Client: Which surface of this bacterial growth inhibitor does the nanobody cover?

Target sequence: MPNTIGSKFGDVVLVPFPFTDQTVSKKRPAVVVSSDAYHRDRPDVIVAAITSRIAKTAVSVGDVLIEDWREAGLVKASLIKPVFTTVEQRLILRKLGALQPTDLVALRTAIQQVIG

Starting nanobody: QVQLVETGGGLVQAGGSLRLSCAASGRTFRDYDMAWFRQAPGTEREFVALISRKGIAVYADSVKGRFVISRDNDKNMAYLQMNSLKSEDTAIYYCGALSPGKRPFMGGPETYDYWGQGTQVTVSS

Folding the sequences together gives this model.
Amino acid sequence: MPNTIGSKFGDVVLVPFPFTDQTVSKKRPAVVVSSDAYHRDRPDVIVAAITSRIAKTAVSVGDVLIEDWREAGLVKASLIKPVFTTVEQRLILRKLGALQPTDLVALRTAIQQVIG
Amino acid sequence: QVQLVETGGGLVQAGGSLRLSCAASGRTFRDYDMAWFRQAPGTEREFVALISRKGIAVYADSVKGRFVISRDNDKNMAYLQMNSLKSEDTAIYYCGALSPGKRPFMGGPETYDYWGQGTQVTVSS
């Protein structure tokens, strides 16, 4: 399927939610946080989870509020959570969009606070 | 420079309500993300709620469903409506602002550029 691969930092993608119990019926938005060099040599991307459940989610250090969510291809105001997962590129269902510049800066800052 | 002044604190019985106000001085208030933090004795300053410059509100889990943050850009005010108050809500409440040019992220108190002096909220049983 054309346009199913997110290969750039800040790409917003739809992925199957990778439960360890092998449930694959759930789909979640996520943002690509791996580099071009990573993608060149590996069949994977590293993503951070996105949630639209702002009212039900505890908010803590490392969370990123996506202010320009509509422009990023999301349907609701959303948070990026510092929950990182490696996902095979072939499992990306589609690209929804990309983070806008100020949300990208916030993401880079949050990664440095969480990972270093 | 931005100055922030909190009002509306006081003593209230459990189950009661208070509304905190944060008056901001400065010509670019509407460009700031505004937040409330609180601090009980012997603890670190704890995130309570944030309202972004675009009006998106987020809450700590401990206050969801009970507290409502809002802003009035015409009056340079941010508000925290606190309902169904519990003894655990007793703290000094601080209004904070994140400068223009920084994007909202849920950093700790060290990421905020301006703070008010705080207002005491005491919830009696």

Consultant: Mainly the target's stretch from Ile54 to Asp68, largely loop, and a helix from Thr102 to Gln113. Numbering is sequential along each chain, without an antibody scheme. Every structure and binding outcome here is computed, not measured.

Client: In the binder's CDR3, Phe105 packs against target Val64, Thr109 and Gln113, while Gly108 grazes Val61. Do F105Y and G108L together reduce affinity?

Consultant: No, predicted affinity seems steady. The variant has no reliable pose to interpret, and the parent sequence stays.

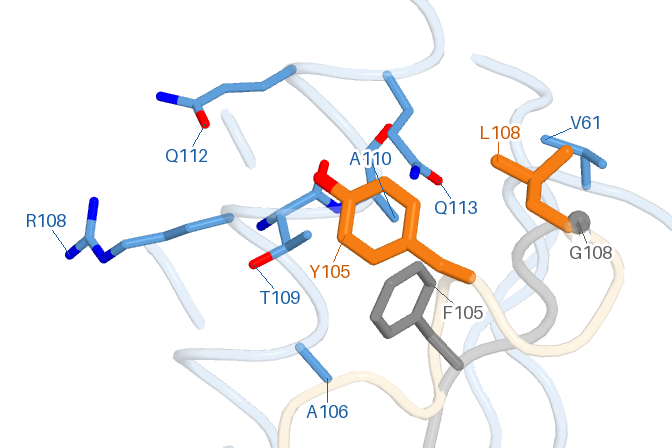
F105Y and G108L overlaid on the earlier pose near target Val61, Thr109 and Gln113, with old side chains gray, new ones orange and target residues blue. Here and below, any dashes link polar atoms that lie close in one sampled model; the text goes by what most predictions agree on, which may be fewer bonds.

Client: Binder Ser52, in CDR2, hydrogen-bonds to target Glu67. Does the nanobody bind better with S52H?

Consultant: No, it is predicted to bind worse. The pose is uncertain, so crowding by the ring is only a guess.

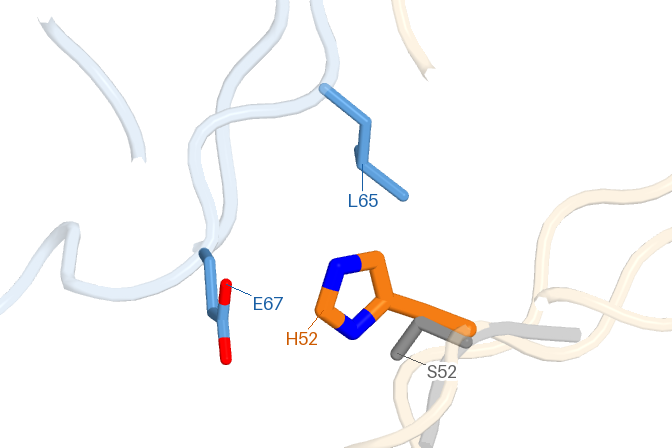
S52H beside target Leu65 and Glu67.

Client: Binder Leu50, also in CDR2, only brushes target Leu65. Does L50Y improve complementarity?

Consultant: No, modelled binding is essentially unchanged. Tyrosine packs against Leu65, but binder Met106 loses its contacts with target Asp63, perhaps cancelling the gain.

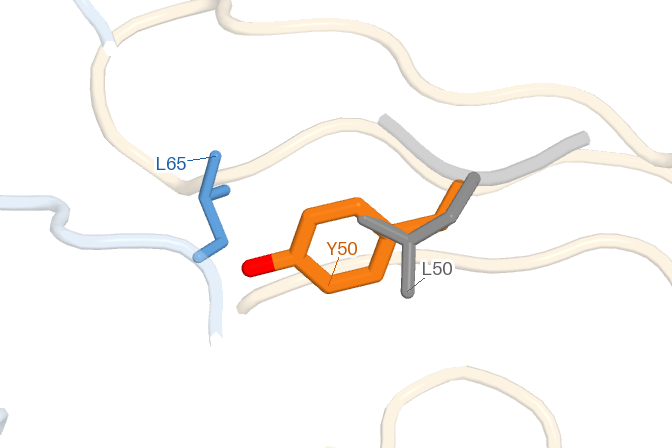
L50Y beside target Leu65.

Client: CDR2's Arg53 forms a salt bridge with target Glu67. Does R53G sacrifice binding strength?

Consultant: No, predicted strength is preserved. Glycine cannot form that bridge, so it may be dispensable, though the pose is unreliable.

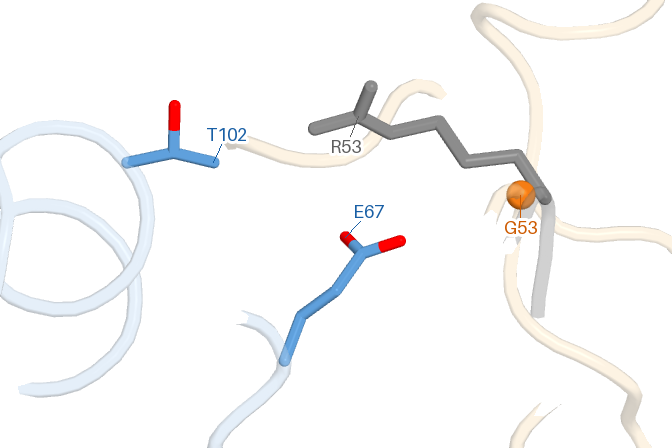
R53G near target Glu67 and Thr102.

Client: Does replacing the same arginine through R53S reduce affinity?

Consultant: No, computed affinity seems steady, again without a trustworthy pose. Small, uncharged residues appear tolerated, but neither is adopted.

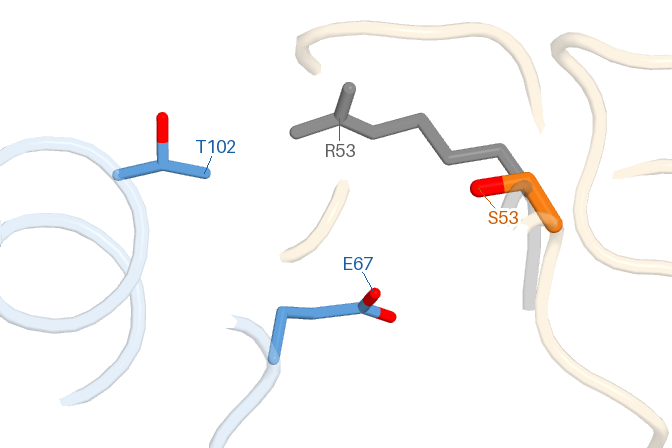
R53S near target Glu67 and Thr102.

Client: CDR3's Gly107 lightly touches target Val61 and Gln113. Is binding better with G107T?

Consultant: Yes, it is predicted to be better, and this becomes the parent sequence. Threonine packs against target Val59. Binder Pro104 gains a backbone hydrogen bond to target Gly62 and packing against Ala106 and Ala110, although binder Met106 leaves Asp63. The branched side chain may settle the loop against the target.

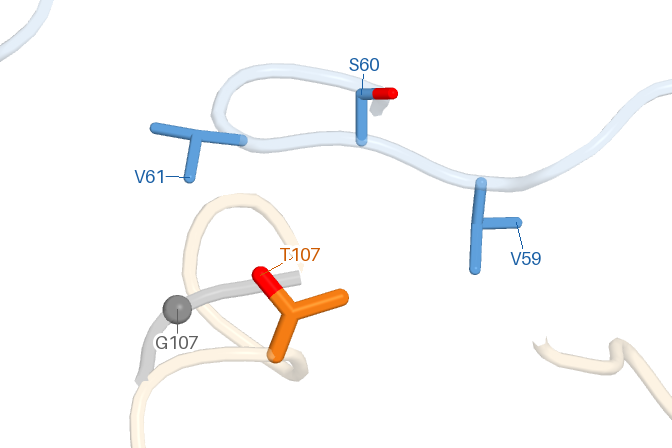
G107T near target Val59, Ser60 and Val61, with the old binder overlaid on the new pose.

Client: Binder Arg53 now both packs and pairs with target Glu67. Does R53Y improve complementarity?

Consultant: No, predicted binding worsens. Tyrosine keeps the packing without the salt bridge, while binder Arg103 loses packing on target Glu67 and binder Thr107 on Val59. Since glycine and serine are tolerated in the earlier parent, bulk is a likelier cause than lost charge alone.

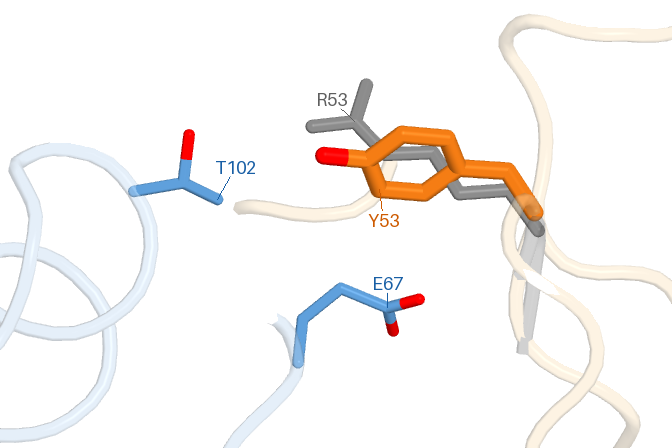
R53Y near target Glu67 and Thr102.

Client: CDR3's Gly101 skims Val105, Ala106 and Thr109 on the target helix. Does G101A sacrifice strength?

Consultant: No, modelled strength is preserved, and the parent stays. Alanine skims the same residues, its methyl probably too short to pack.

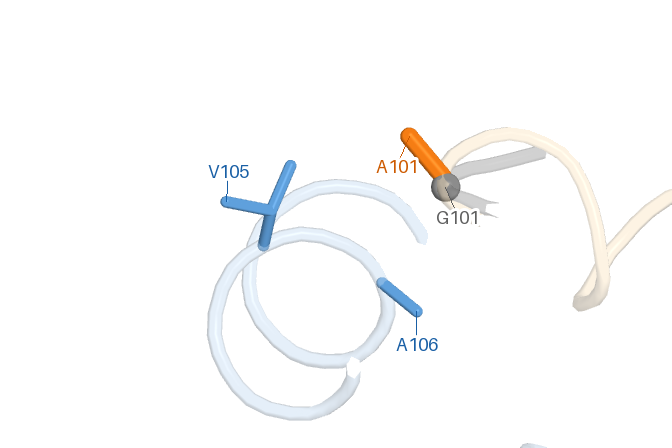
G101A facing target Val105 and Ala106.

Client: Take that glycine together with binder Gly108, which now has no lasting target contact. Do G101V and G108L reduce affinity?

Consultant: No, predicted affinity seems to increase, and both enter the parent sequence. Binder Val101 packs against target Val105, and binder Leu108 against Val61. Binder Arg53 gains a hydrogen bond to target Thr102, while binder Thr107 slips off Val59. Added nonpolar contact plausibly helps, but neither substitution can be credited alone.

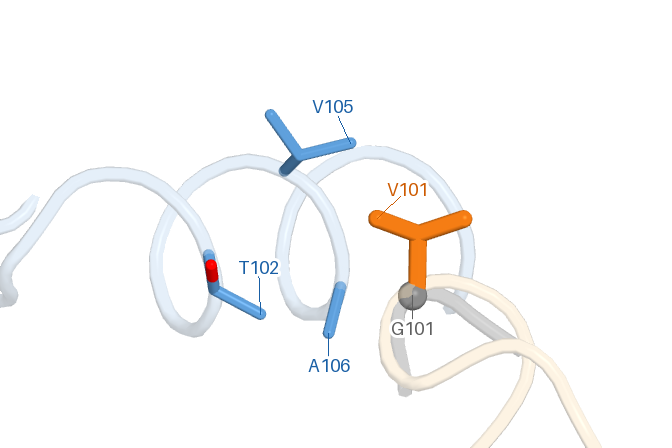
G101V near target Thr102, Val105 and Ala106.

Client: CDR3's Thr111 makes no consistent contact with the target. Is binding better with T111G?

Consultant: No, it is predicted to be about the same. Glycine makes no steady contact either, and packing elsewhere shifts both ways.

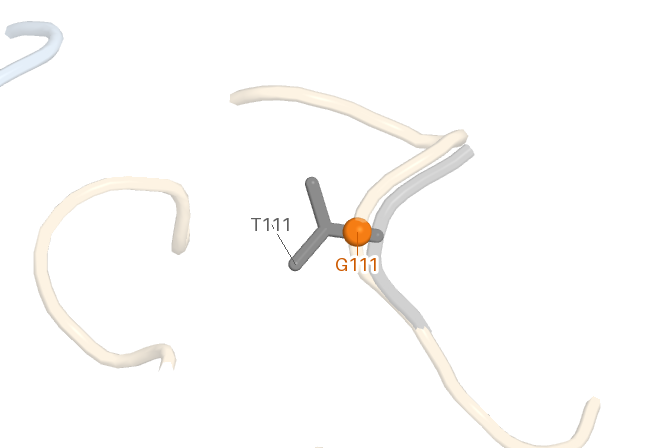
T111G, with no target residue close enough to draw.

Client: CDR3's Pro104 shares a backbone hydrogen bond with target Gly62 and packs against it, Val64, Ala106 and Ala110. Does P104G improve complementarity?

Consultant: Yes, modelled binding improves, and the substitution joins the parent sequence. Glycine keeps the hydrogen bond but loses the packing. Binder Ser52 regains its hydrogen bond to target Glu67, while binder Arg53 loses its bond to Thr102. These contacts do not clearly explain the gain, though a freer backbone may let the loop sit more comfortably.

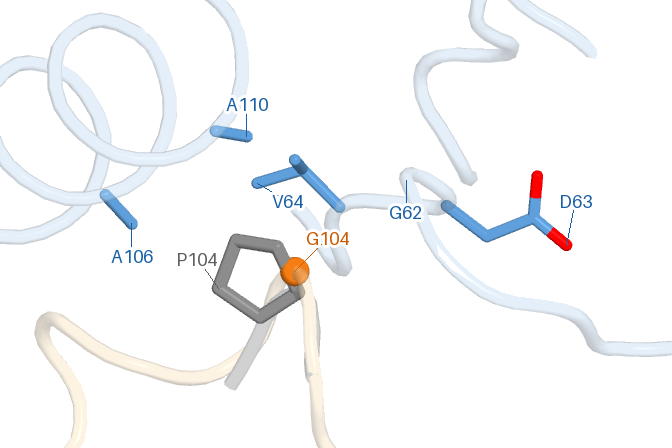
P104G among target Gly62, Val64, Ala106 and Ala110.

Client: CDR2's Ile56 rests on target Leu65, Glu67 and Ala77. Does I56Y sacrifice strength?

Consultant: Yes, predicted strength is sacrificed. Tyrosine reaches target Trp69, packing and hydrogen-bonding there, but gives up Leu65. The compact aliphatic fit seems worth more than the new bond.

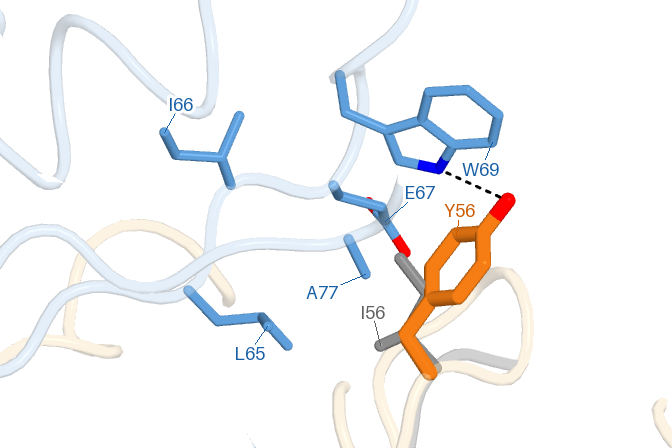
I56Y near target Leu65, Glu67, Trp69 and Ala77.

Client: In CDR3, Arg103 forms salt bridges with target Glu67 and Asp103, and Thr107 again packs against target Val59. Do R103K and T107L reduce affinity?

Consultant: Yes, computed affinity seems to decrease. Lysine pairs with Glu67 but not Asp103, leucine touches Val59 and Ser60, and binder Ser52 loses Glu67. Arginine's broad charged group may span two acids better, but either substitution could be responsible.

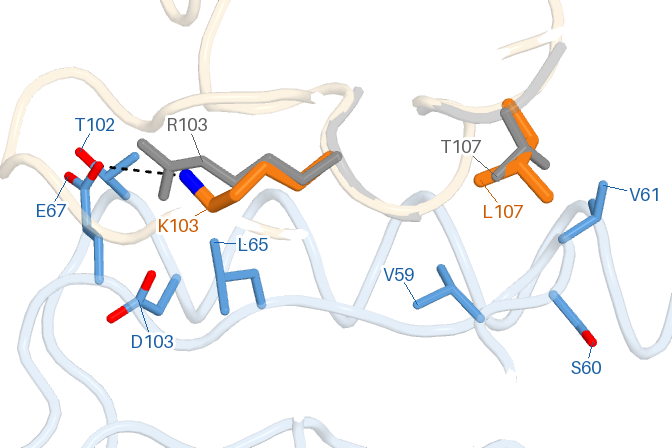
R103K and T107L near target Val59, Ser60, Glu67 and Asp103.

Client: Binder Thr111 still lacks a steady contact. Does the current parent bind better with T111G?

Consultant: No, the prediction is about the same. Glycine stays off the target, and binder Thr107 gains a hydrogen bond to target Val61's backbone with no evident benefit. Threonine is kept.

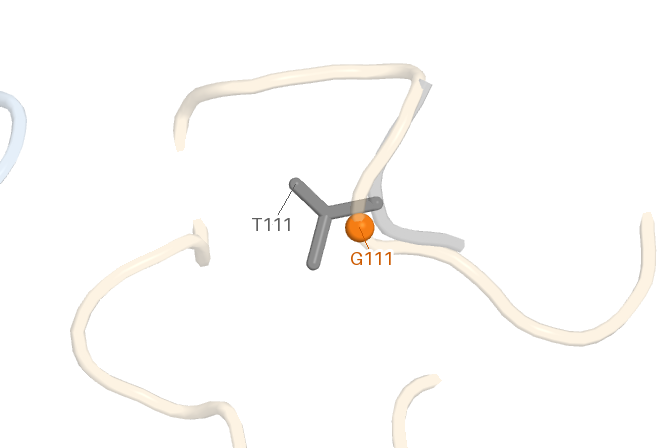
T111G in this parent, with no target residue within drawing range.

Client: Binder Ser52 touches and hydrogen-bonds to target Glu67. Does S52I improve complementarity?

Consultant: No, predicted binding is unchanged, so serine stays. Isoleucine packs against Leu65 and Glu67, perhaps offsetting the hydrogen bonds to Glu67 lost here and from the backbone of binder Arg53 and Lys54. Histidine's earlier penalty may therefore reflect shape more than a missing hydroxyl.

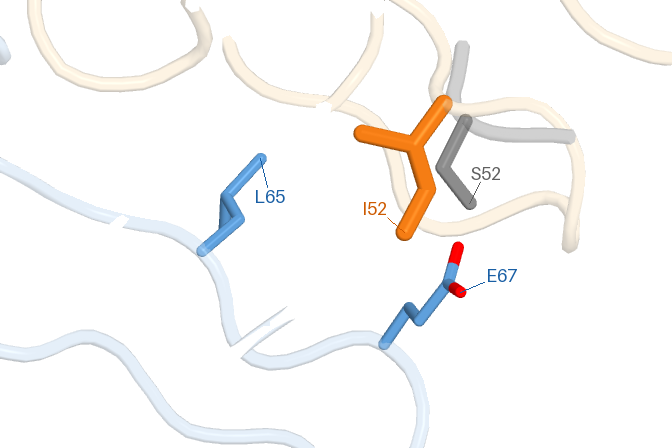
S52I beside target Leu65 and Glu67.

Client: Binder Phe105 now nestles among target Val61, Thr109, Ala110 and Gln113. Does F105W sacrifice strength?

Consultant: Yes, the predicted loss is large. Tryptophan hydrogen-bonds to Thr109's backbone and still packs against Thr109 and Gln113, but leaves Val61 and Ala110. The double ring is probably too big to sit between the target's loop and helix.

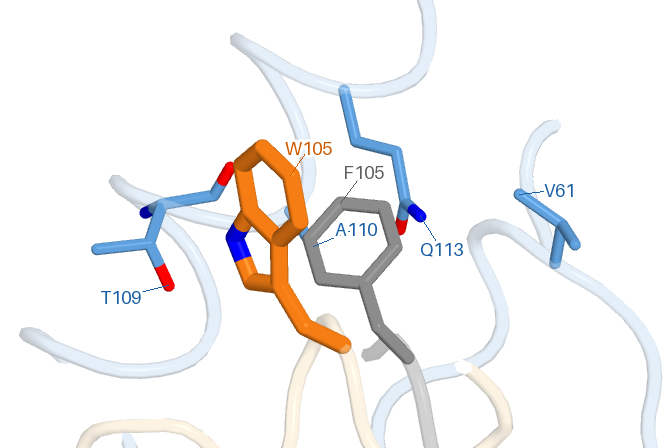
F105W among target Val61, Thr109, Ala110 and Gln113.

Client: Which design comes out best overall?

Consultant: The one carrying G101V, P104G, G107T and G108L, all in CDR3. It is predicted to bind far better than the start, with a confidently modelled interface.

Final sequence: QVQLVETGGGLVQAGGSLRLSCAASGRTFRDYDMAWFRQAPGTEREFVALISRKGIAVYADSVKGRFVISRDNDKNMAYLQMNSLKSEDTAIYYCGALSPVKRGFMTLPETYDYWGQGTQVTVSS

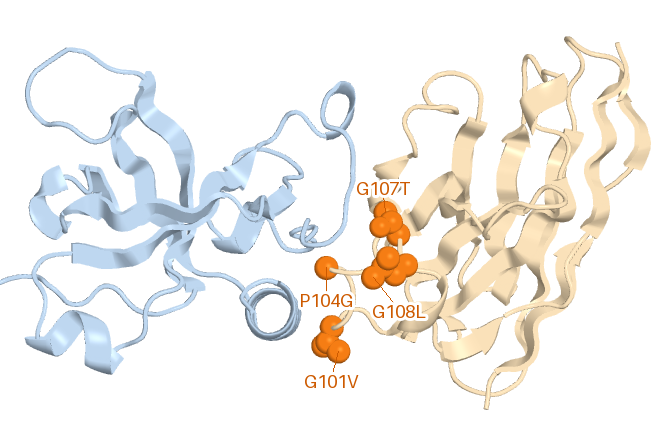
The final complex, with the target pale blue, the binder pale orange and side chains that differ from the start as orange spheres.

Client: What does this target want from a binder?

Consultant: The predictions favor positive charge facing its acidic patch: binder Arg103 between target Glu67 and Asp103, Lys54 at target Asp68, and Arg53 at Glu67, though that last charge appears replaceable. Binder framework residue Lys64 hydrogen-bonds to the backbone of target Ala55 and Thr57.

They also favor closely fitted packing, with binder Ile56 on target Leu65, Met106 and Thr107 on Val59, and Phe105 between Val61 and the helix. Binder Val101 and Leu108 are favored as a pair, covering target Val105 and Val61, and glycine suits binder position 104, where the backbone meets target Gly62.

They disfavor histidine at binder position 52, tyrosine at 53 or 56, R103K combined with T107L, and especially tryptophan at 105. On this surface, a new hydrogen bond does not appear to repay lost nonpolar fit from a larger ring.